# Minibinder design review: the Rheinheimera YchJ-like protein

The target is the YchJ-like middle NTF2-like domain-containing protein from Rheinheimera.

Target sequence: MNCYCGKPGRYQDCCQPCHTGQSPAQTAEQLMRSRFSAYVLQLVPYIADTYYPAIQSADALAEISAFAGNARFLALLVLAAGDTPTVNPAQFPLLRPDSLAVNSAVFSYVHFKVWFLSADKLHLLEEHSRFVRIDGHWHYVDGVLLPHPVLKIGRNDLCPCGSGKKFKACPPHWLNHQPAPARPPR

Starting binder sequence: MSIYKKLKSFKNPKDALKYLKELRRKVESGEINYDDFSEEEKNEIDMLFPLIGLLFPNLTNIPPQ

Predicted starting complex, target first:
């Protein structure tokens, strides 16, 4: 059994302690995984509160809520994580490497892929993401997106979550099936 | 013209966000007909519109595929 984020082990031993506040994320990778699980579970306040504070806004809450309610997140694959940038740091759009805030900040980086359904089509989001640690807590800052075509997925195609099952037969994606918008692909 | 290329032309992610939200509003209201977009633009719209608020910090740096 895996957590929603794809790591071996139960949700209650992986992402749930982050979501309840019992044990905050200790690394940027753990934060990223907990944010993915929060999208699966539609824990909108957790998602909003883990953005970098200068980015947070009331408009962000509305967009996060609409996306979490209208999309069905399927899988997360972490390709790299650590304190070394996965792209040229000058490519990050929000915080320039030479800003005074950057000089005192602790950054960490995650390269990941996320699959989700929206409007009955399969999306692949690939990002080189940057995270900052502020007062002992990790926050998502920004990233460099690698766009992918929106695709149809057949019922007999392998599920992108990495379960090894056909898409139509992948139970973990159906266990919390109360998202308002997306139907499972056939 | 590619929507990603248009977004890259903005110097400020806030301006890119404003443009993209306005584009979404126009398409959803029918002021702009989705079917009039090229196939490339339709794919970009399908990718971007669900993610607008989440992608705000990144909108000016989406490289072409």
């Amino acid at each position: 059994m895996n957590c929603y984020c794809g790591k071996p082990g139960r949700y209650q031993d992986c992402c749930q302690p982050c979501h309840t506040g019992q044990s905050p994320a200790q690394t940027a990778e753990q934060l990223m995984r907990s944010r993915f699980s929060a999208y699966v579970l539609q824990l909108v306040p957790y998602i909003a509160d883990t953005y970098y504070p200068a980015i947070q806004s009331a408009d962000a809450l509305a967009e996060i809520s609409a996306f979490a309610g209208n999309a069905r997140f399927l899988a997360l694959l972490v390709l790299a994580a650590g304190d070394t940038p996965t792209v040229n740091p000058a490519q990050f759009p929000l915080l320039r490497p030479d800003s005074l805030a950057v000089n005192s900040a602790v950054f960490s980086y995650v390269h990941f892929k996320v699959w989700f359904l929206s409007a009955d089509k399969l999306h692949l989001l690939e990002e080189h993401s940057r995270f900052v640690r502020i007062d002992g807590h990790w926050h998502y800052v920004d990233g460099v997106l690698l766009p992918h075509p929106v695709l149809k997925i057949g019922r007999n195609d392998l599920c992108p979550c990495g379960s090894g099952k056909k898409f139509k037969a992948c139970p973990p994606h159906w266990l919390n099936h109360q998202p308002a918008p997306a139907r499972p692909p056939r | 013209m590619s929507i990603y290329k248009k977004l890259k032309s903005f110097k400020n992610p806030k301006d890119a966000l404003k443009y993209l939200k306005e584009l979404r509003r126009k398409v959803e209201s029918g002021e702009i007909n989705y079917d009039d977009f090229s196939e490339e633009e339709k794919n970009e719209i399908d990718m971007l519109f669900p993610l607008i608020g989440l992608l705000f910090p990144n909108l000016t740096n989406i490289p072409p595929q």

All structures and outcomes here are model predictions, untested by experiment.

## Design 1: L54Y and I62L

Together, L54Y and I62L are computed to be unfavorable against the starting binder, which remains the working design. Binder L54, in helix 3, rests against target Y39 and F67, while I62, in the binder's strand, lies on target L145 and P147. The new design cannot be placed reliably on the target, so neither the larger ring nor the shifted branch point can be singled out.

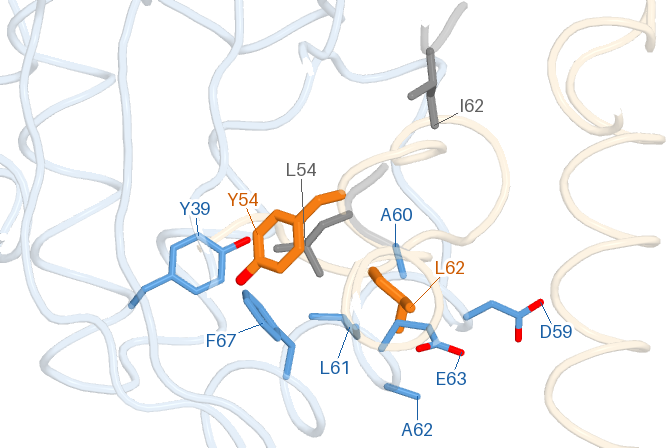
L54Y and I62L are overlaid on the earlier pose near target Y39, E63 and F67, with old side chains gray, new ones orange and target residues blue. The close-ups each come from a single predicted structure, whose polar contacts are dashed; the text counts only contacts that most of the models share.

## Design 2: N43Y and L54Y

Pairing N43Y with L54Y is also computed to be unfavorable. Binder N43 only grazes target V150, whereas L54 sits against target Y39 and F67. Both helix 3 positions gain bulk, and no dependable binding arrangement emerges. Although L54Y is shared with the previous design, neither design separates it from its partner change.

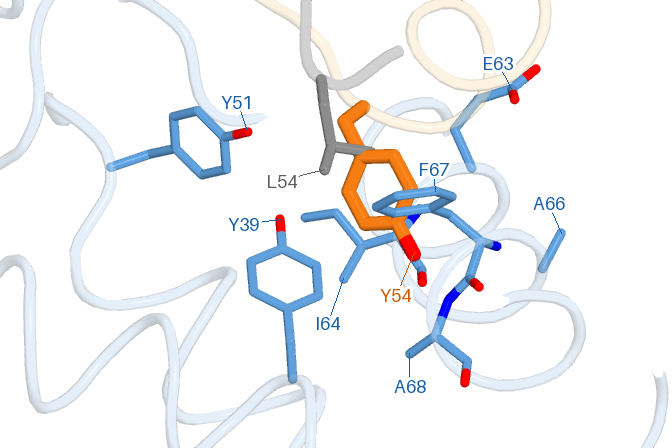
L54Y is superimposed on the earlier pose beside target Y39, Y51 and F67.

## Design 3: L51N and I62R

The combination of L51N and I62R is computed to be unfavorable. Binder L51, in helix 3, meets target F67 and F116, and binder I62 meets target L145 and P147. An amide and a charged group would be costly to bury against such nonpolar partners. That is a plausible cause, though the new contacts are unresolved.

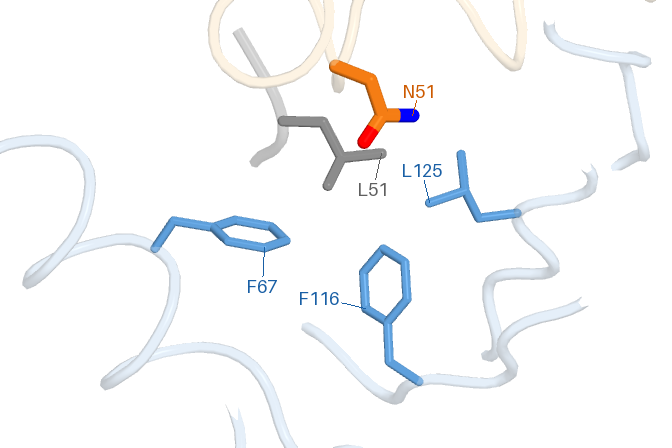
L51N is shown with target F67, F116 and L125.

## Design 4: L59F and N61A

L59F with N61A is computed to be favorable, and both changes enter the working design. In the binder's strand, N61 hydrogen-bonds to the backbone of target Q91. A61 instead touches target P93 and pairs its own backbone with those of target G143 and L145. The binder's loop residue L59 has no persistent contact, and F59 only brushes target P93.

Elsewhere, binder M47 gains target V150, and binder P50 gains target H123. Binder N58 trades its hydrogen bond with target Y140 for the backbone of V141, while binder L55 and P57 lose target L145 and D142, respectively. Better strand pairing may explain the gain, but the two changes share the credit.

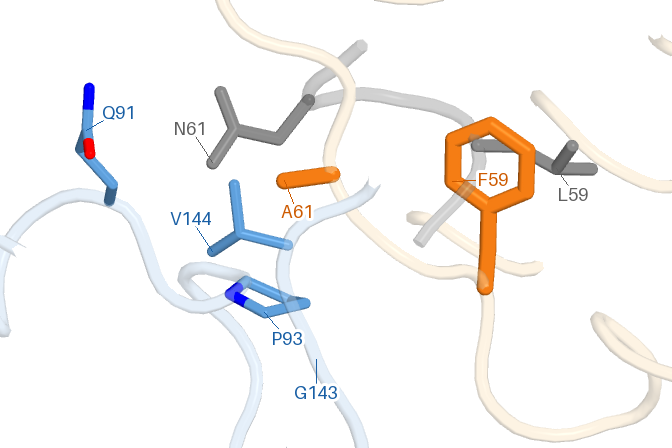
N61A and L59F appear beside target Q91, P93, G143 and V144.

## Design 5: N43W and P50Y

Introducing N43W and P50Y is computed to be strongly unfavorable. In the working design, N43 touches target P149 and hydrogen-bonds to the backbone of V150, while binder P50 lies against target H123. Large rings at these helix 3 sites may crowd the interface and disrupt that bond, although the resulting pose is too uncertain to tell.

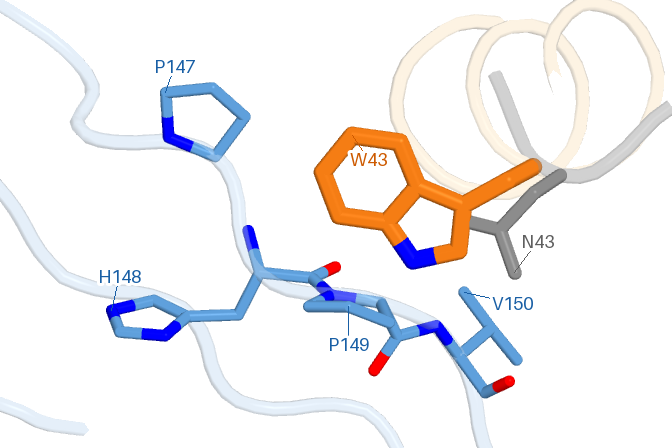
N43W is laid onto the earlier pose next to target P147, H148, P149 and V150.

## Design 6: R24Q and M47F

R24Q plus M47F is computed to be unfavorable. Glutamine cannot keep the salt bridge from binder R24, in helix 2, to target E63. In helix 3, a rigid phenyl ring replaces the flexible methionine that fits against target L145, P147 and V150. Either the lost charge or the new shape could matter, and there is no reliable complex to distinguish them.

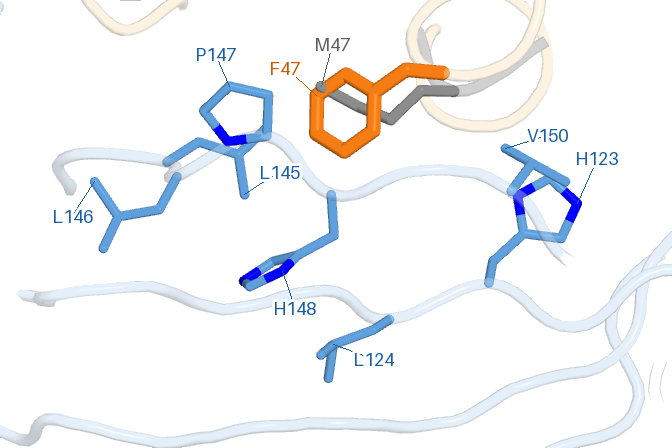
M47F is shown among target H123, L145, P147 and V150.

## Design 7: R24D and F56V

With R24D and F56V, the design is computed to be strongly unfavorable. Aspartate puts a negative charge where binder R24 pairs with target E63, and valine shrinks the loop residue that reaches target A60. The binder's placement becomes uncertain, so charge repulsion and lost packing are only inferred causes.

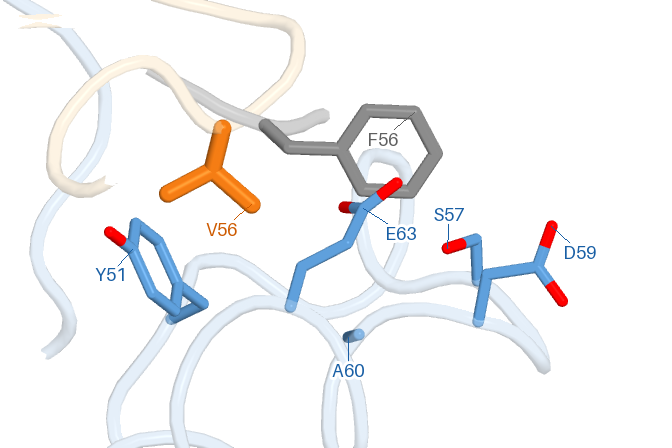
F56V appears with target Y51, D59, A60 and E63.

## Design 8: P13E

On its own, P13E is computed to be unfavorable. Binder P13, in helix 2, skims target P93, and glutamate makes fuller contact there. Meanwhile, binder M47 loses target V150. The contacts do not clearly explain the result, though proline may suit the start of this helix, and a charged side chain may gain little against a nonpolar ring.

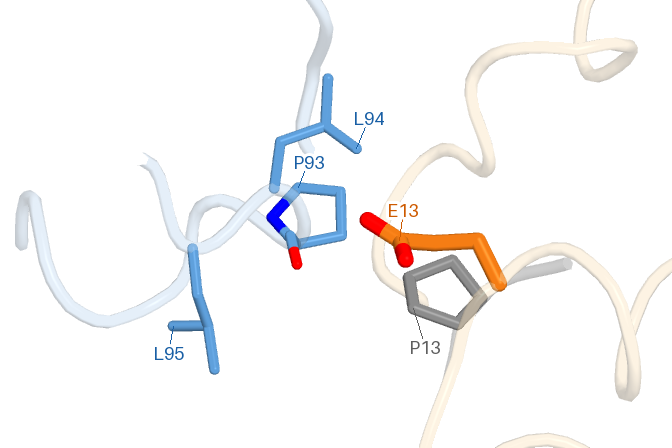
P13E is shown beside target P93, L94 and L95.

## Design 9: L54D

The single change L54D is computed to be unfavorable. Binder L54 nestles against target Y39 and F67, and its backbone hydrogen-bonds to target Y51. The aspartate design has no well-defined pose. A short, charged side chain probably covers these aromatic rings poorly and pays a penalty for shedding water.

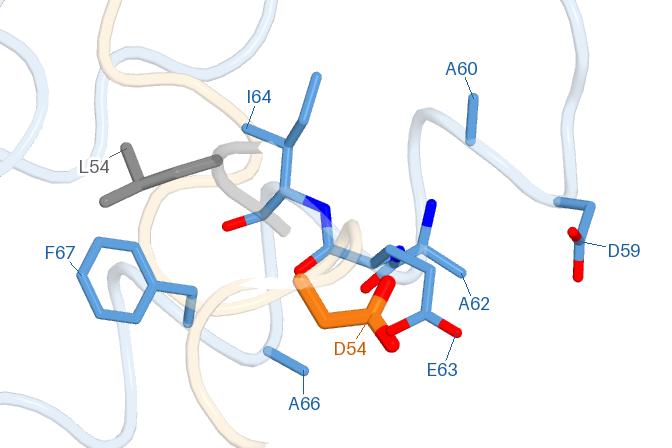
L54D is overlaid on the earlier pose near target E63, I64 and F67.

## Design 10: N12E and D46T

Combined, N12E and D46T are computed to be strongly unfavorable. Binder N12 is a loop residue without a lasting target contact, but D46, in helix 3, forms a salt bridge with target K121 and touches V150. Losing that charge pair is the more obvious suspect, although no trustworthy pose confirms it and N12E may contribute.

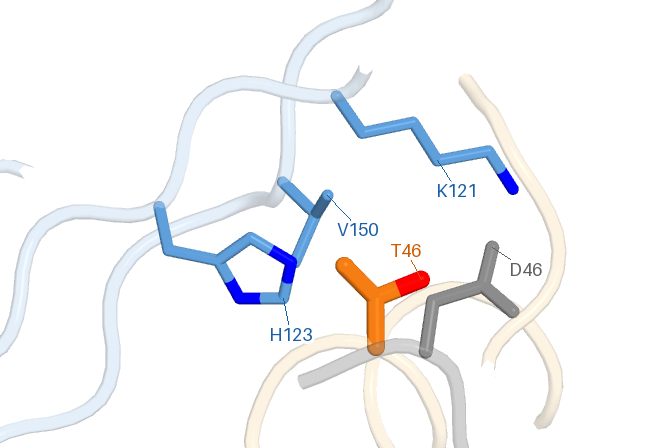
D46T is superimposed on the earlier pose with target K121, H123 and V150.

## Design 11: D46W and P57W

The design carrying D46W and P57W is computed to be strongly unfavorable. It removes the acidic partner of target K121 and replaces the loop proline that leans on target I55. No clear binding mode remains, perhaps because of the missing charge, the added bulk or a less constrained loop.

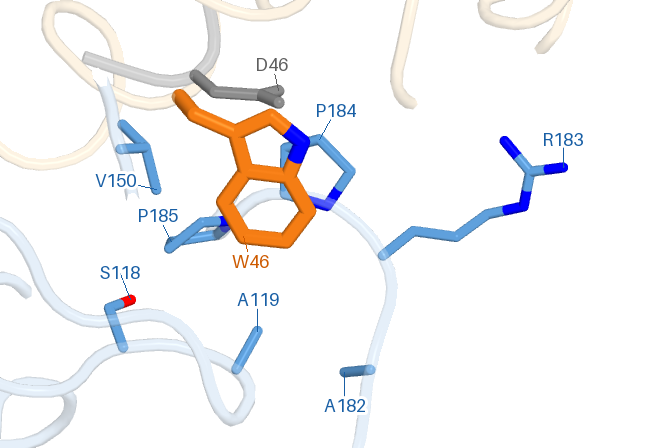
D46W is drawn with target S118, A119, V150 and A182 through P185.

## Design 12: M47H and P63L

Making M47H and P63L together is computed to be strongly favorable, and the working design takes both. Binder M47 makes nonpolar contact with target L145, P147 and V150. H47 keeps V150 and both touches and hydrogen-bonds to target H123. Near the binder's C terminus, P63 lies on target V144 and L146. L63 keeps V144 and adds a backbone-to-backbone hydrogen bond with target L145.

Unlike proline, leucine has a backbone NH to donate, and histidine offers a polar ring. Each change may therefore help by adding hydrogen bonding to packing, but neither is tested alone. Binder N43 and L54 also gain target V150 and L125, respectively, while binder D46 and P50 lose target V150 and H123.

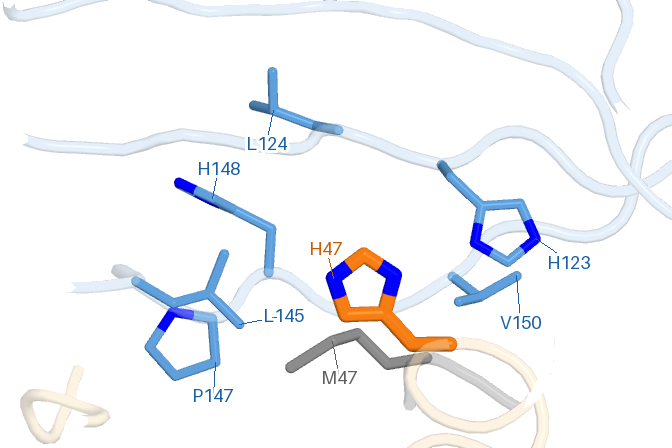
M47H appears among target H123, L145, P147 and V150.

## Design 13: Y4E and P50Q

Against the new working design, Y4E and P50Q are computed to be strongly unfavorable. Binder Y4, in helix 1, rests on target P147, and binder P50 now sits against target S118. Flexible polar side chains may forfeit both the aromatic packing on proline and the compact fit of helix 3. Their actual contacts cannot be assigned.

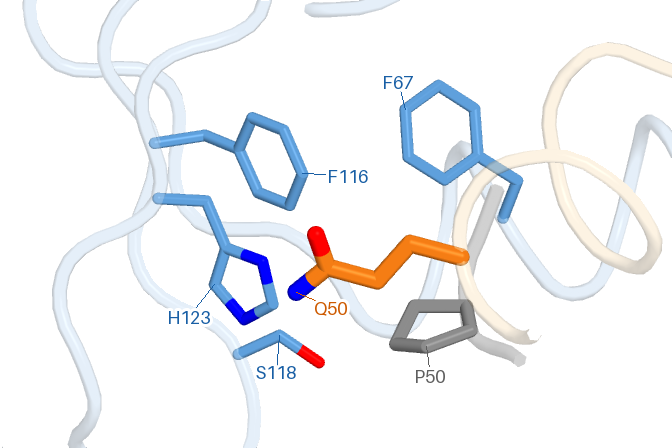
P50Q is laid onto the earlier pose near target F67, F116, S118 and H123.

## Design 14: D46A and L51F

D46A alongside L51F is computed to be strongly unfavorable. Alanine gives up the salt bridge to target K121. Phenylalanine keeps binder position 51 hydrophobic but may be too large for leucine's place among target F67, F116 and L125. With the pose unsettled, the effects of charge and size cannot be separated.

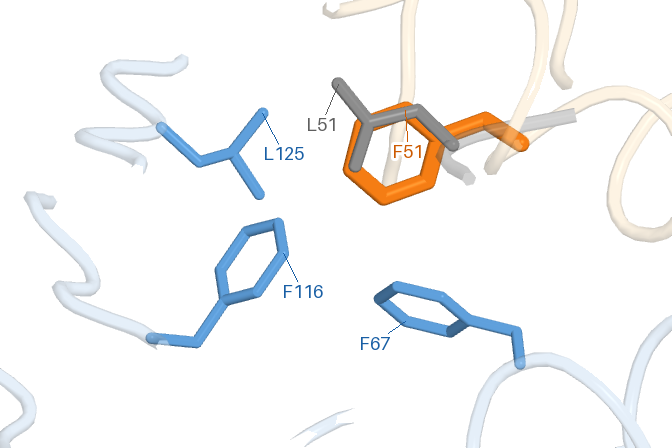
L51F is shown against target F67, F116 and L125.

## Design 15: I52N and P57Y

The changes I52N and P57Y are computed to be strongly unfavorable. Binder I52 has only marginal contact with target E63, so asparagine might act by weakening the binder's own packing around helix 3. Tyrosine replaces the loop proline next to target I55 and could reshape that loop. No convincing complex is available to check either idea.

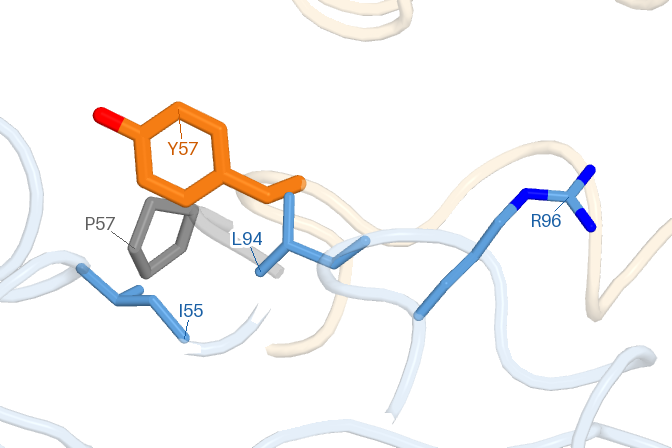
P57Y appears beside target I55, L94 and R96.

## Design 16: N12E and K21R

When N12E accompanies K21R, the result is computed to be strongly unfavorable. Binder position 12 still has no stable target contact. In helix 2, K21 forms a salt bridge with target D59, whereas R21 pairs with target E63.

Farther away, binder H47 loses both its hydrogen bond and its packing with target H123, and binder N43 loses its packing on target V150. Binder D46 and P50 regain target V150 and H123, respectively. This suggests that even a pair including a charge-conserving change can unsettle distant contacts.

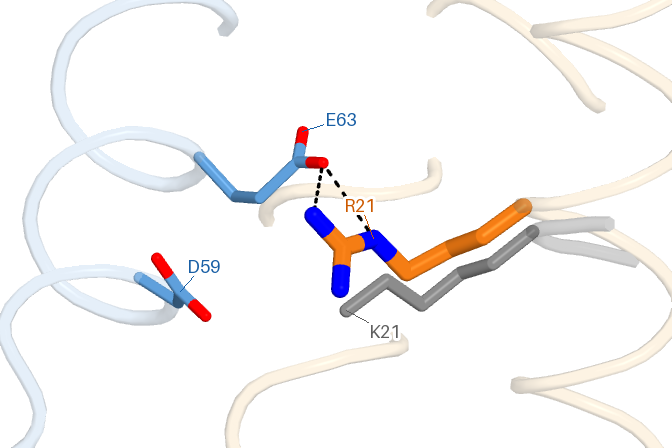
K21R is shown with target D59 and E63.

## Design 17: Y34W

Y34W alone is computed to be strongly unfavorable. This binder loop residue makes only glancing contact with target K121, yet the tryptophan design cannot be positioned with confidence. The contacts do not account for so large an effect, and the bigger ring may instead disturb the binder's own fold.

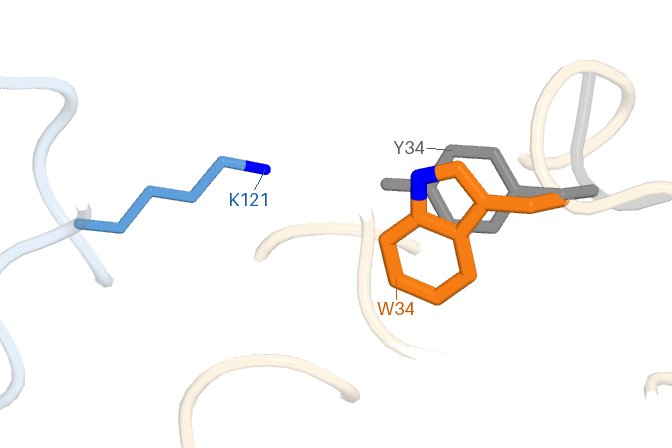
Y34W is overlaid on the earlier pose beside target K121.

## Design 18: L54Y

By itself, L54Y is computed to be favorable and joins the working design. Tyrosine retains leucine's packing on target Y39, F67 and L125, along with the backbone hydrogen bond to target Y51. It also reaches target E127 and Y140, touching and hydrogen-bonding to both. The site seems to suit a nonpolar ring with a polar tip.

Binder T60 exchanges contact with target V144 for a hydrogen bond to Y140. Binder N43 loses its packing on target V150, and binder A61 its backbone bond to target L145. The unfavorable results with L54Y in designs 1 and 2 may reflect the partner changes or the earlier binder sequence.

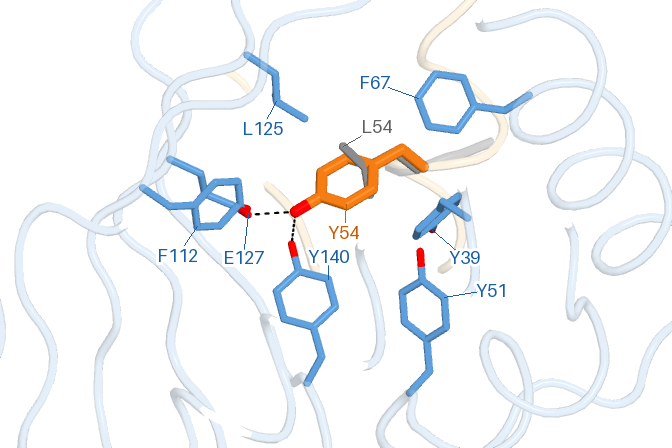
L54Y is shown among target Y39, Y51, F67, L125, E127 and Y140.

## The resulting binder

Design 18 is the best overall. It carries M47H, L54Y, L59F, N61A and P63L, is computed to be strongly favorable relative to the start, and has a confidently predicted interface.

Final binder sequence: MSIYKKLKSFKNPKDALKYLKELRRKVESGEINYDDFSEEEKNEIDHLFPLIGYLFPNFTAILPQ

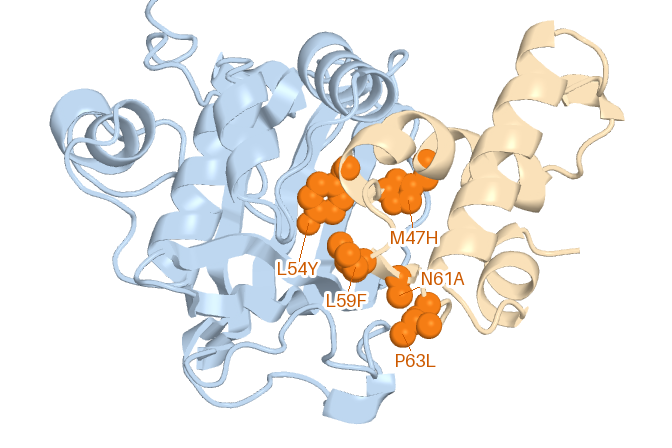
The whole final complex shows the target in pale blue and the binder in pale orange, with side chains that differ from the start as orange spheres.

## What this target wants from a binder

The predictions favor a hydrophobic center on binder helix 3, bordered by specific polar contacts. Leucine at 51 fits target F67, F116 and L125. Tyrosine at 54 covers target Y39 and F67 while hydrogen-bonding to E127 and Y140, and it is the only gain traced to a single change. Along the same helix, the favored design has histidine at 47 for target H123, aspartate at 46 for target K121, asparagine at 43 for the backbone of target V150, and a compact proline at 50.

Around that center, the predictions favor keeping binder R24 opposite target E63, binder Y4 on target P147 and binder P57 on target I55. They also favor alanine at binder 61, whose backbone pairs with target G143. Binder F59 and L63 arrive in favorable pairs, though neither is among the main final contacts.

The clearest changes to avoid are L54D, P13E and especially Y34W, each computed to be unfavorable alone. Paired changes give less certain warnings: the predictions disfavor designs that remove the charge at binder 24 or 46, make 51 polar or bulkier, or put large rings at 43, 50 or 57.